The target is a Bacillales transglycosylase, possibly a single domain of it.

Target sequence: MINLVCNEGCGQEFILISYGTEIVKDDVERVGFSCPHCGKVYTAYYQNSVTKQLQEELAALQRKLRRGISAKQADSLDKRIRKTKRKLAAAMDDLRKEVEAG

Starting nanobody, numbered sequentially along the chain: EVQLLESGGGLVQPGGSLRLSCAASGRTSLINAMGWFRQAPGKGREFVATIDLITDATYYGDSVKGRFTISRDNSKNTAYLQMNSLRAEDTAVYYCAASTRLPAPATEEKDYDYWGQGTQVTVSS

Structure prediction before any mutation:
Amino acid sequence: MINLVCNEGCGQEFILISYGTEIVKDDVERVGFSCPHCGKVYTAYYQNSVTKQLQEELAALQRKLRRGISAKQADSLDKRIRKTKRKLAAAMDDLRKEVEAG
Amino acid sequence: EVQLLESGGGLVQPGGSLRLSCAASGRTSLINAMGWFRQAPGKGREFVATIDLITDATYYGDSVKGRFTISRDNSKNTAYLQMNSLRAEDTAVYYCAASTRLPAPATEEKDYDYWGQGTQVTVSS
Repeated sequence: MINLVCNEGCGQEFILISYGTEIVKDDVERVGFSCPHCGKVYTAYYQNSVTKQLQEELAALQRKLRRGISAKQADSLDKRIRKTKRKLAAAMDDLRKEVEAG
Repeated sequence: EVQLLESGGGLVQPGGSLRLSCAASGRTSLINAMGWFRQAPGKGREFVATIDLITDATYYGDSVKGRFTISRDNSKNTAYLQMNSLRAEDTAVYYCAASTRLPAPATEEKDYDYWGQGTQVTVSS
């Protein structure tokens, strides 16, 4: 739970219990919240099937690195993790631009 | 394992500025967000700011929004907190923290897996 002020809308205080997910179109979802007083929407990020898959891949690689592994295995995972983070960042940025341009 | 080391704390007059740094070392590819919390005497830890290391999205606690700016230098695995227009109520120990969670803004203490030892910021006339 987080106490927030609707700075971009009505200015009233409210409590954010959890982020919500709303389908925008097709497989695209907006994650965020709305002010309960005035309805102002605050977007944290957008996601779709591609970004979700990359997130799952990244999480799996990070879980492997977190376990005790050899130095060589750790170096290989580190390279894959950095590459996957770049792919995820690009996919999320492309999605945000596409949604917000429409 | 990830280690976090804060620096940049000190004594400053009201209205002044300070810049805190947090250097991450170890297996830094494990972390997806870096943030700052603070704890004033007799109070719990309060969320200050966080930056998503994948998207560079930033989030701020209401008490510091507009006055503090979080940023990072990806090449140095370092996060920064620029604190402007400091007030007496900003006096606290500031803790750097790092999160392994995905996705979503990491704005609560429970979202963070690694913590620094803290650096003292004192705002006094």

All structures and binding effects here are model predictions, and experiments might show something different.

Trial 1 changed Thr100 to Leu, Pro103 to Tyr and Lys110 to Glu, all in the binder's CDR3. Thr100 had grazed the target's Gln62 and Arg66, Pro103 had rested on its Tyr45 and Gln55, and Lys110 had no steady partner. The modelled interaction got weaker, so the starting design remained the reference. Leu100 packed against Arg66 and Glu110 touched nothing consistently, while Tyr103 kept Gln55 but lost Tyr45, a possible cost.

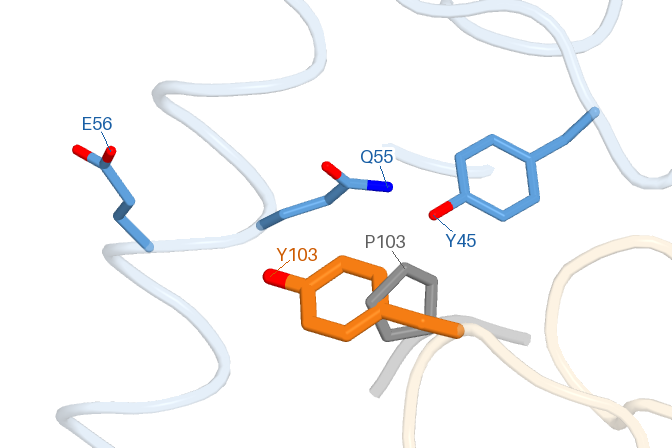
Pro103 to Tyr near the target's Tyr45, Gln55 and Glu56, with the old side chain gray, the new one orange and target residues blue. Only one of the repeated predictions is pictured each time, with dashes for its possible hydrogen bonds; the text goes by what most predictions agree on, which may be fewer bonds.

Trial 2 combined Asp52 to Phe in CDR2 with Thr100 to Leu and Thr107 to Ile in CDR3. Asp52 had lacked a partner, Thr100 had only light contacts, and Thr107 had brushed the target's Ile2. This design scored above the start and became the reference. Phe52 packed on the target's Tyr45, Leu100 on Arg66, and Ile107 on Ile2 and Tyr19. Together, the larger nonpolar side chains probably buried surface that the polar ones had left exposed.

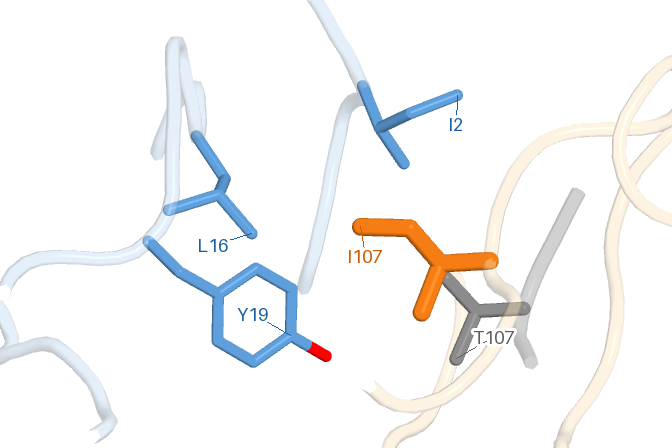
Thr107 to Ile beside the target's Ile2, Leu16 and Tyr19.

Trial 3 tested Ile31 to Trp in CDR1, Tyr59 to Val in CDR2, and Ile107 to Ser. Ile31's backbone had hydrogen-bonded to the target's Lys85, Tyr59 had packed on Phe33 and Ala44 and bonded to nearby backbone, and Ile107 had covered Ile2 and Tyr19. The modelled interaction became much weaker. Trp31 kept the backbone bond, but Val59 and Ser107 hardly reached the target, suggesting they were too small.

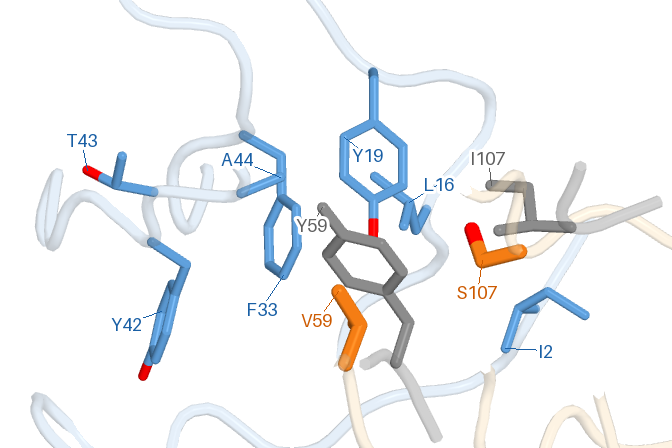
Tyr59 to Val and Ile107 to Ser, with target residues including Ile2, Tyr19, Phe33 and Ala44.

Trial 4 changed Pro103 to Tyr and Ile107 to Leu. The proline's backbone had bonded to the target's Tyr45, and the isoleucine had lain against Ile2 and Tyr19. The modelled interaction strengthened, making this the reference. Leu107 kept both partners, while Tyr103 retained the Tyr45 bond, packed on the target's Gln55 and bonded to its backbone. Tyr103 had also appeared in trial 1, so its value may depend on the accompanying residues.

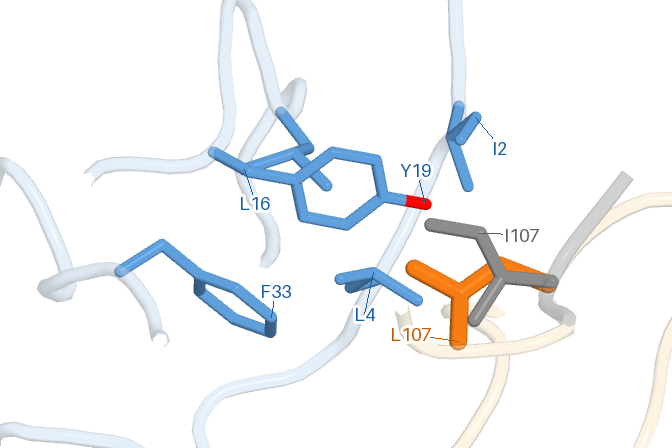
Ile107 to Leu among the target's Ile2, Leu4, Leu16, Tyr19 and Phe33.

Trial 5 made Arg27 to Tyr and Ser29 to Thr in CDR1, plus Pro105 to Leu in CDR3. On the target, Arg27 had touched Leu65 and formed a salt bridge with Asp75, Ser29 had bonded to Gln62, Asp78 and Lys85, and Pro105 had contacted Tyr19 and Ala44. The variant scored below the reference. Thr29 and Leu105 preserved those contacts and added packing, but Tyr27 lost the salt bridge. That loss, or giving up proline's rigidity, may have outweighed the gains.

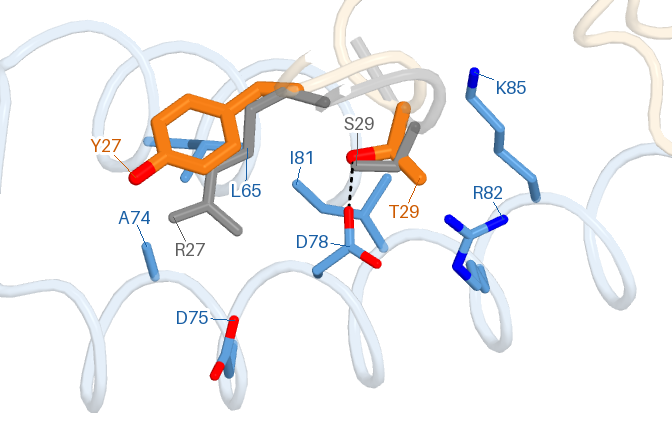
Ser29 to Thr and Arg27 to Tyr, with target residues including Leu65, Asp75 and Asp78.

Trial 6 changed Leu100 to Thr and Tyr103 to Leu. Leu100 had leaned on the target's Arg66, and Tyr103 had engaged Tyr45 and Gln55. The result fell far below the reference. Thr100 gained a hydrogen bond to Arg66, but Leu103 found no steady partner, and the binder's Thr55 lost its hold on Ala44 and Tyr45. The disturbance apparently spread beyond CDR3.

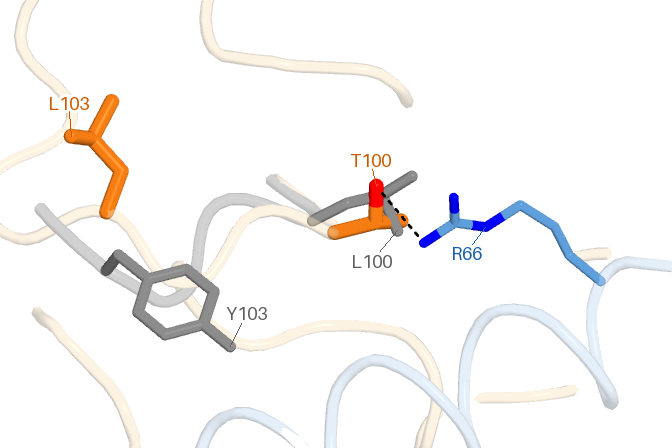
Tyr103 to Leu and Leu100 to Thr with the target's Arg66, the old binder laid onto the new pose.

Trial 7 introduced Leu30 to Tyr in CDR1, with Arg101 to Tyr and Glu108 to Phe in CDR3. Leu30 had nestled against the target's Gln62, Leu65 and Arg66, Arg101 had skimmed Tyr19, and Glu108 had touched Ile2. The modelled interaction weakened sharply. Phe108 gained packing and Tyr101 had no lasting contact, while binder positions 29 and 30 lost their backbone bonds to Gln62. Tyr30 may have displaced CDR1.

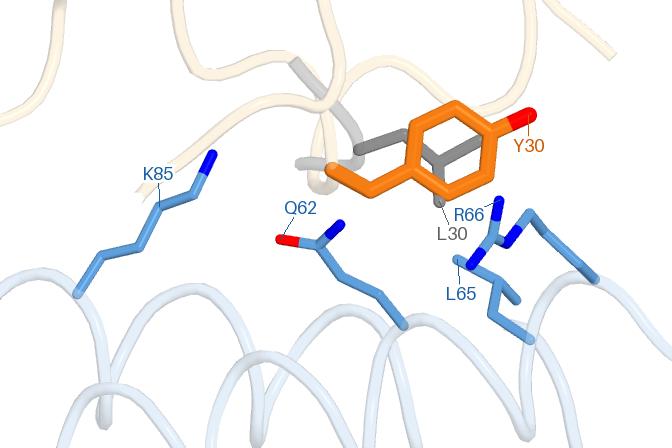
Leu30 to Tyr near the target's Gln62, Leu65, Arg66 and Lys85.

Trial 8 paired Asn32 to Glu in CDR1 with Pro105 to Val. Asn32 had hydrogen-bonded to the target's Gln62, and Pro105 had packed on Tyr19 and Ala44, with a backbone bond to Tyr19. The pair scored far below the reference. Glu32 added a salt bridge to the target's Lys85, yet CDR1's backbone bonds to Gln62 vanished, and Val105 kept only its Tyr19 packing. The new charge pair seemingly could not compensate.

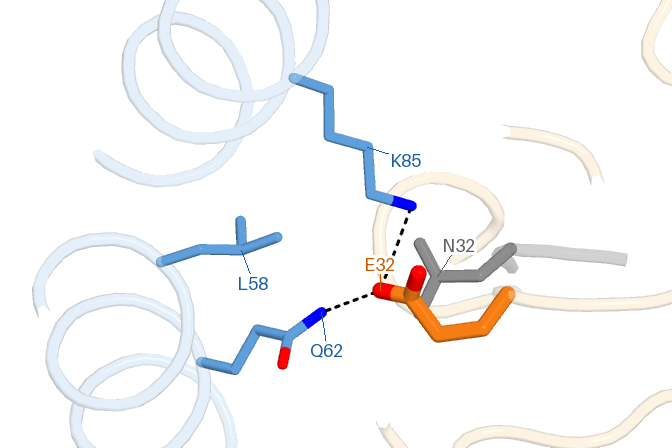
Asn32 to Glu beside the target's Leu58, Gln62 and Lys85.

Trial 9 changed Arg27 to Ile, Ser29 to Gln and Leu107 to Phe. Their target partners had included Asp75, Asp78, and Ile2 with Tyr19, respectively. A much weaker modelled interaction followed. Phe107 additionally reached the target's Leu16, but the Asp75 salt bridge and Asp78 hydrogen bond both disappeared, plausibly leaving these acidic residues poorly matched.

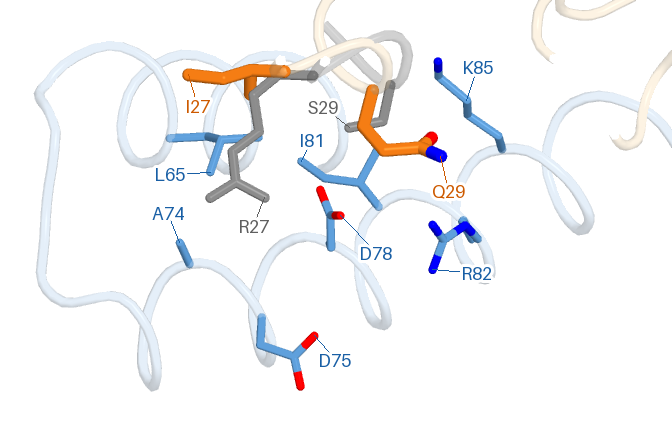
Ser29 to Gln and Arg27 to Ile, with target residues including Asp75, Asp78 and Ile81.

Trial 10 tested Thr58 to Ser in CDR2, with Ala104 to Ile and Leu107 to Ile in CDR3. Thr58 had just reached the target's Glu8, Ala104 had touched Tyr19, and Leu107 had covered Ile2 and Tyr19. The design scored above the reference and replaced it. Ser58 made no steady contact, and both isoleucines kept their predecessors' partners. The binder's Pro105 gained packing on Tyr45, and Glu108 bonded to the target's Met1 backbone. The branched side chains may have seated CDR3 more snugly.

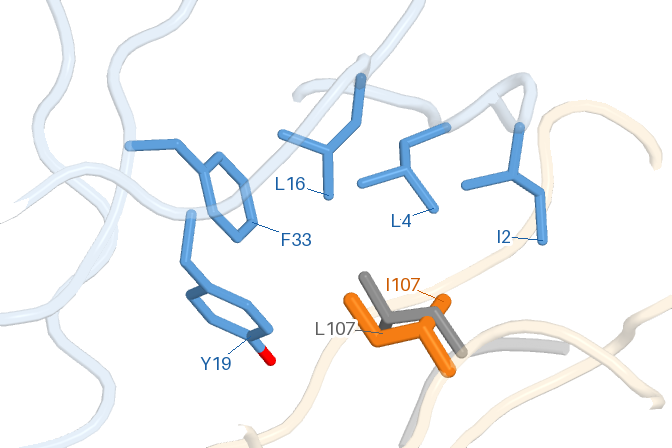
Leu107 to Ile among the target's Ile2, Leu4, Leu16, Tyr19 and Phe33.

Trial 11 made Arg27 to Met, Pro105 to Thr and Glu108 to Leu. Arg27 had paired with the target's Asp75, Pro105 had packed on Tyr19, Ala44 and Tyr45, and Glu108 had bonded to Met1. The modelled interaction was much weaker. The pose shifted, Met27 only grazed the target's Leu65, Thr105 retained just Tyr19, and Leu108 packed without a hydrogen bond. Several anchors had probably loosened at once.

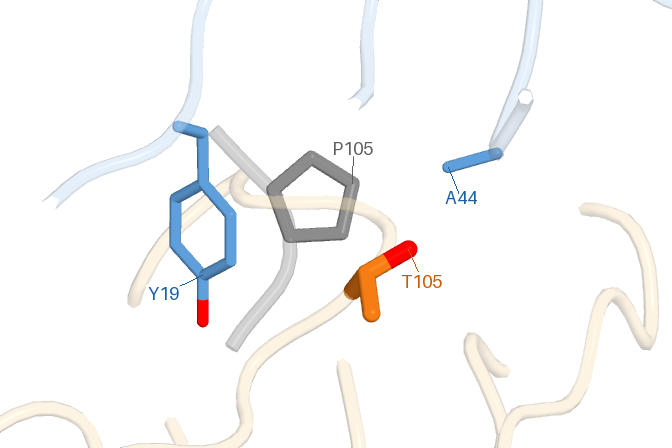
Pro105 to Thr near the target's Tyr19 and Ala44, the old binder laid onto the new pose.

Trial 12 changed Ile31 to Asp and Asn32 to Thr. Ile31's backbone had bonded to the target's Lys85, and Asn32 to Gln62. This variant scored far below the reference. It could not be placed reliably on the target, so contacts offered no explanation.

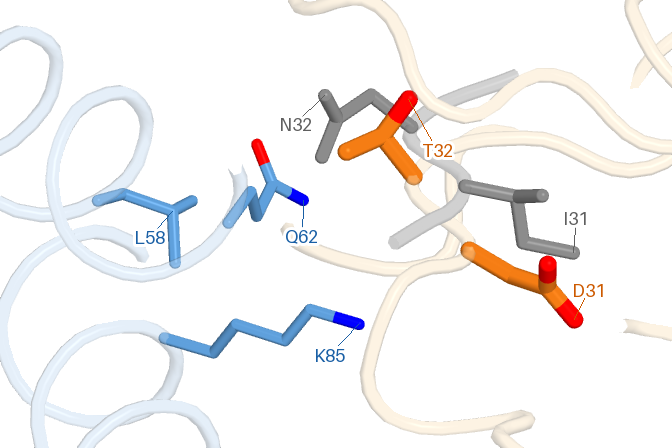
Asn32 to Thr and Ile31 to Asp, with the target's Leu58, Gln62 and Lys85.

Trial 13 combined Asn32 to Leu, Leu100 to Ile and Glu108 to Gln. These residues had contacted the target's Gln62, Arg66, and Met1 with Ile2, respectively. The modelled interaction weakened greatly. Ile100 kept Arg66 and added a backbone bond to Gln62, but Leu32 traded its hydrogen bond for packing on the target's Leu58 and Lys85, and Gln108 lost steady contact. The lost polar bonds were a likely cost.

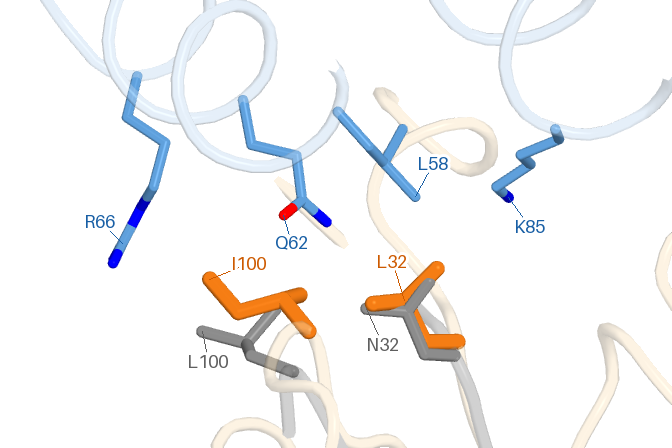
Asn32 to Leu and Leu100 to Ile near the target's Leu58, Gln62, Arg66 and Lys85.

Trial 14 introduced Leu30 to Asn, Phe52 to Gly and Glu108 to Trp. Leu30 had engaged the target's Gln62, Leu65 and Arg66, Phe52 had rested on Tyr45, and Glu108 on Met1 and Ile2. The score landed far below the reference. Trp108 spread across the target's Met1 and Leu16 through Tyr19, but Asn30 lost Gln62 and Gly52 lost Tyr45. Extra packing there apparently could not replace those contacts.

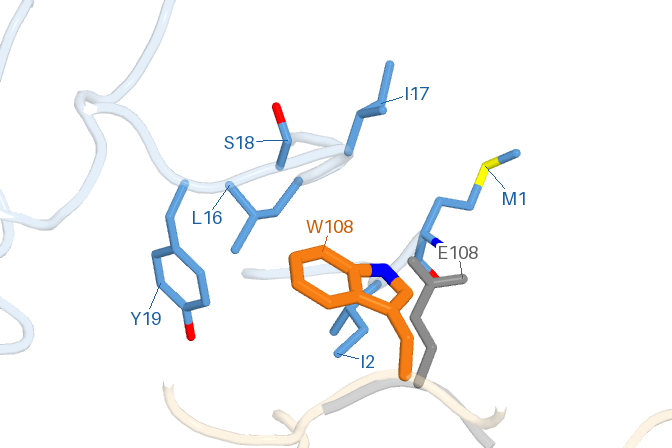
Glu108 to Trp against the target's Met1, Ile2 and Leu16 through Tyr19.

Trial 15 changed Phe52 to Gln and Tyr59 to Arg. Phe52 had packed on the target's Tyr45, while Tyr59 had packed on Phe33 and Tyr42 and bonded to the backbone of Thr43 and Ala44. The modelled interaction became far weaker. Gln52 had no steady partner and Arg59 made only glancing contacts, suggesting that flexible polar side chains fitted this aromatic surface poorly.

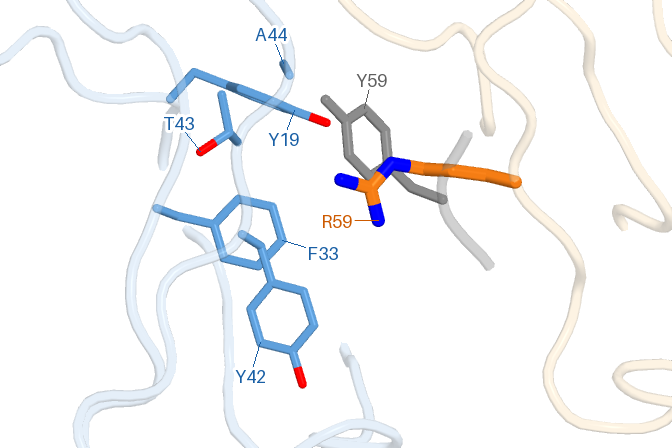
Tyr59 to Arg near the target's Tyr19, Phe33, Tyr42, Thr43 and Ala44.

Trial 16 made Leu30 to Ile, Thr55 to Ile in CDR2, and Tyr59 to Asp. Leu30 had bonded to the target's Gln62 through its own backbone, Thr55 had bonded to Ala44 and touched Tyr45 and Met92, and Tyr59 had held Phe33 and Tyr42 through Ala44. The design scored far below the reference. Ile30 lost the bond, Ile55 kept only Met92, and Asp59 had no steady contact. CDR2 had probably lost much of its grip.

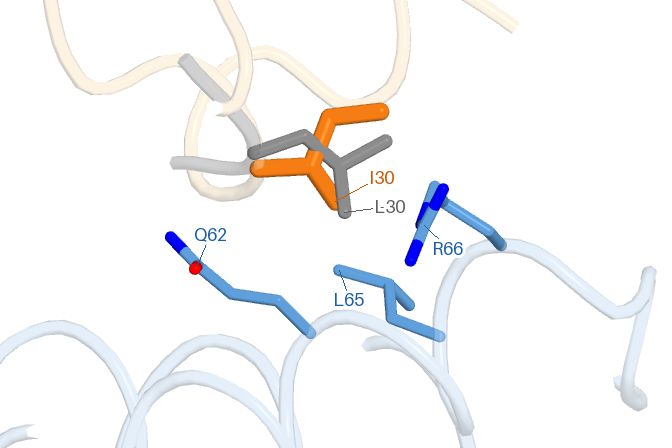
Leu30 to Ile beside the target's Gln62, Leu65 and Arg66.

The best design came from trial 10 and carried Phe52, Ser58, Leu100, Tyr103, Ile104 and Ile107. It scored far above the start, with a confidently predicted interface.

Final sequence: EVQLLESGGGLVQPGGSLRLSCAASGRTSLINAMGWFRQAPGKGREFVATIFLITDASYYGDSVKGRFTISRDNSKNTAYLQMNSLRAEDTAVYYCAASLRLYIPAIEEKDYDYWGQGTQVTVSS

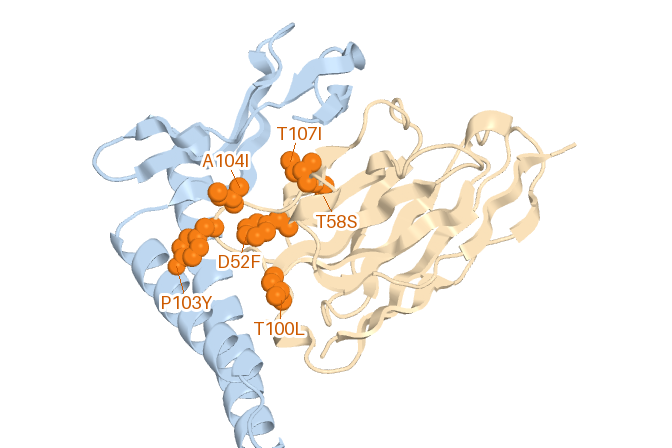
The final complex, target pale blue and binder pale orange, with side chains that differ from the start as orange spheres.

The predictions favor a binder that spans the target's helices and strands, although no substitution was tested alone. Along the helices, they favor Arg27 opposite the target's Asp75, a small hydroxyl side chain at 29 for Asp78, and Leu30 and Asn32 holding Gln62. The binder's Ile54 lies on Lys85, Leu88 and Ala89, Leu100 on Arg66, and Leu102 and Tyr103 around Gln55.

On the strands and the adjoining Tyr19, the predictions favor aromatic and nonpolar cover: Phe52 on the target's Tyr45, Tyr59 on Phe33 and Tyr42, Ile104 and Pro105 on Tyr19, and a branched aliphatic residue at 107 on Ile2. The binder's Thr55, Tyr59 and Glu108 add hydrogen bonds to target backbone. The predictions argue against stripping the rings from binder positions 52 and 59, replacing Pro105, or trading CDR1's hydrogen bonds and salt bridge for more bulk.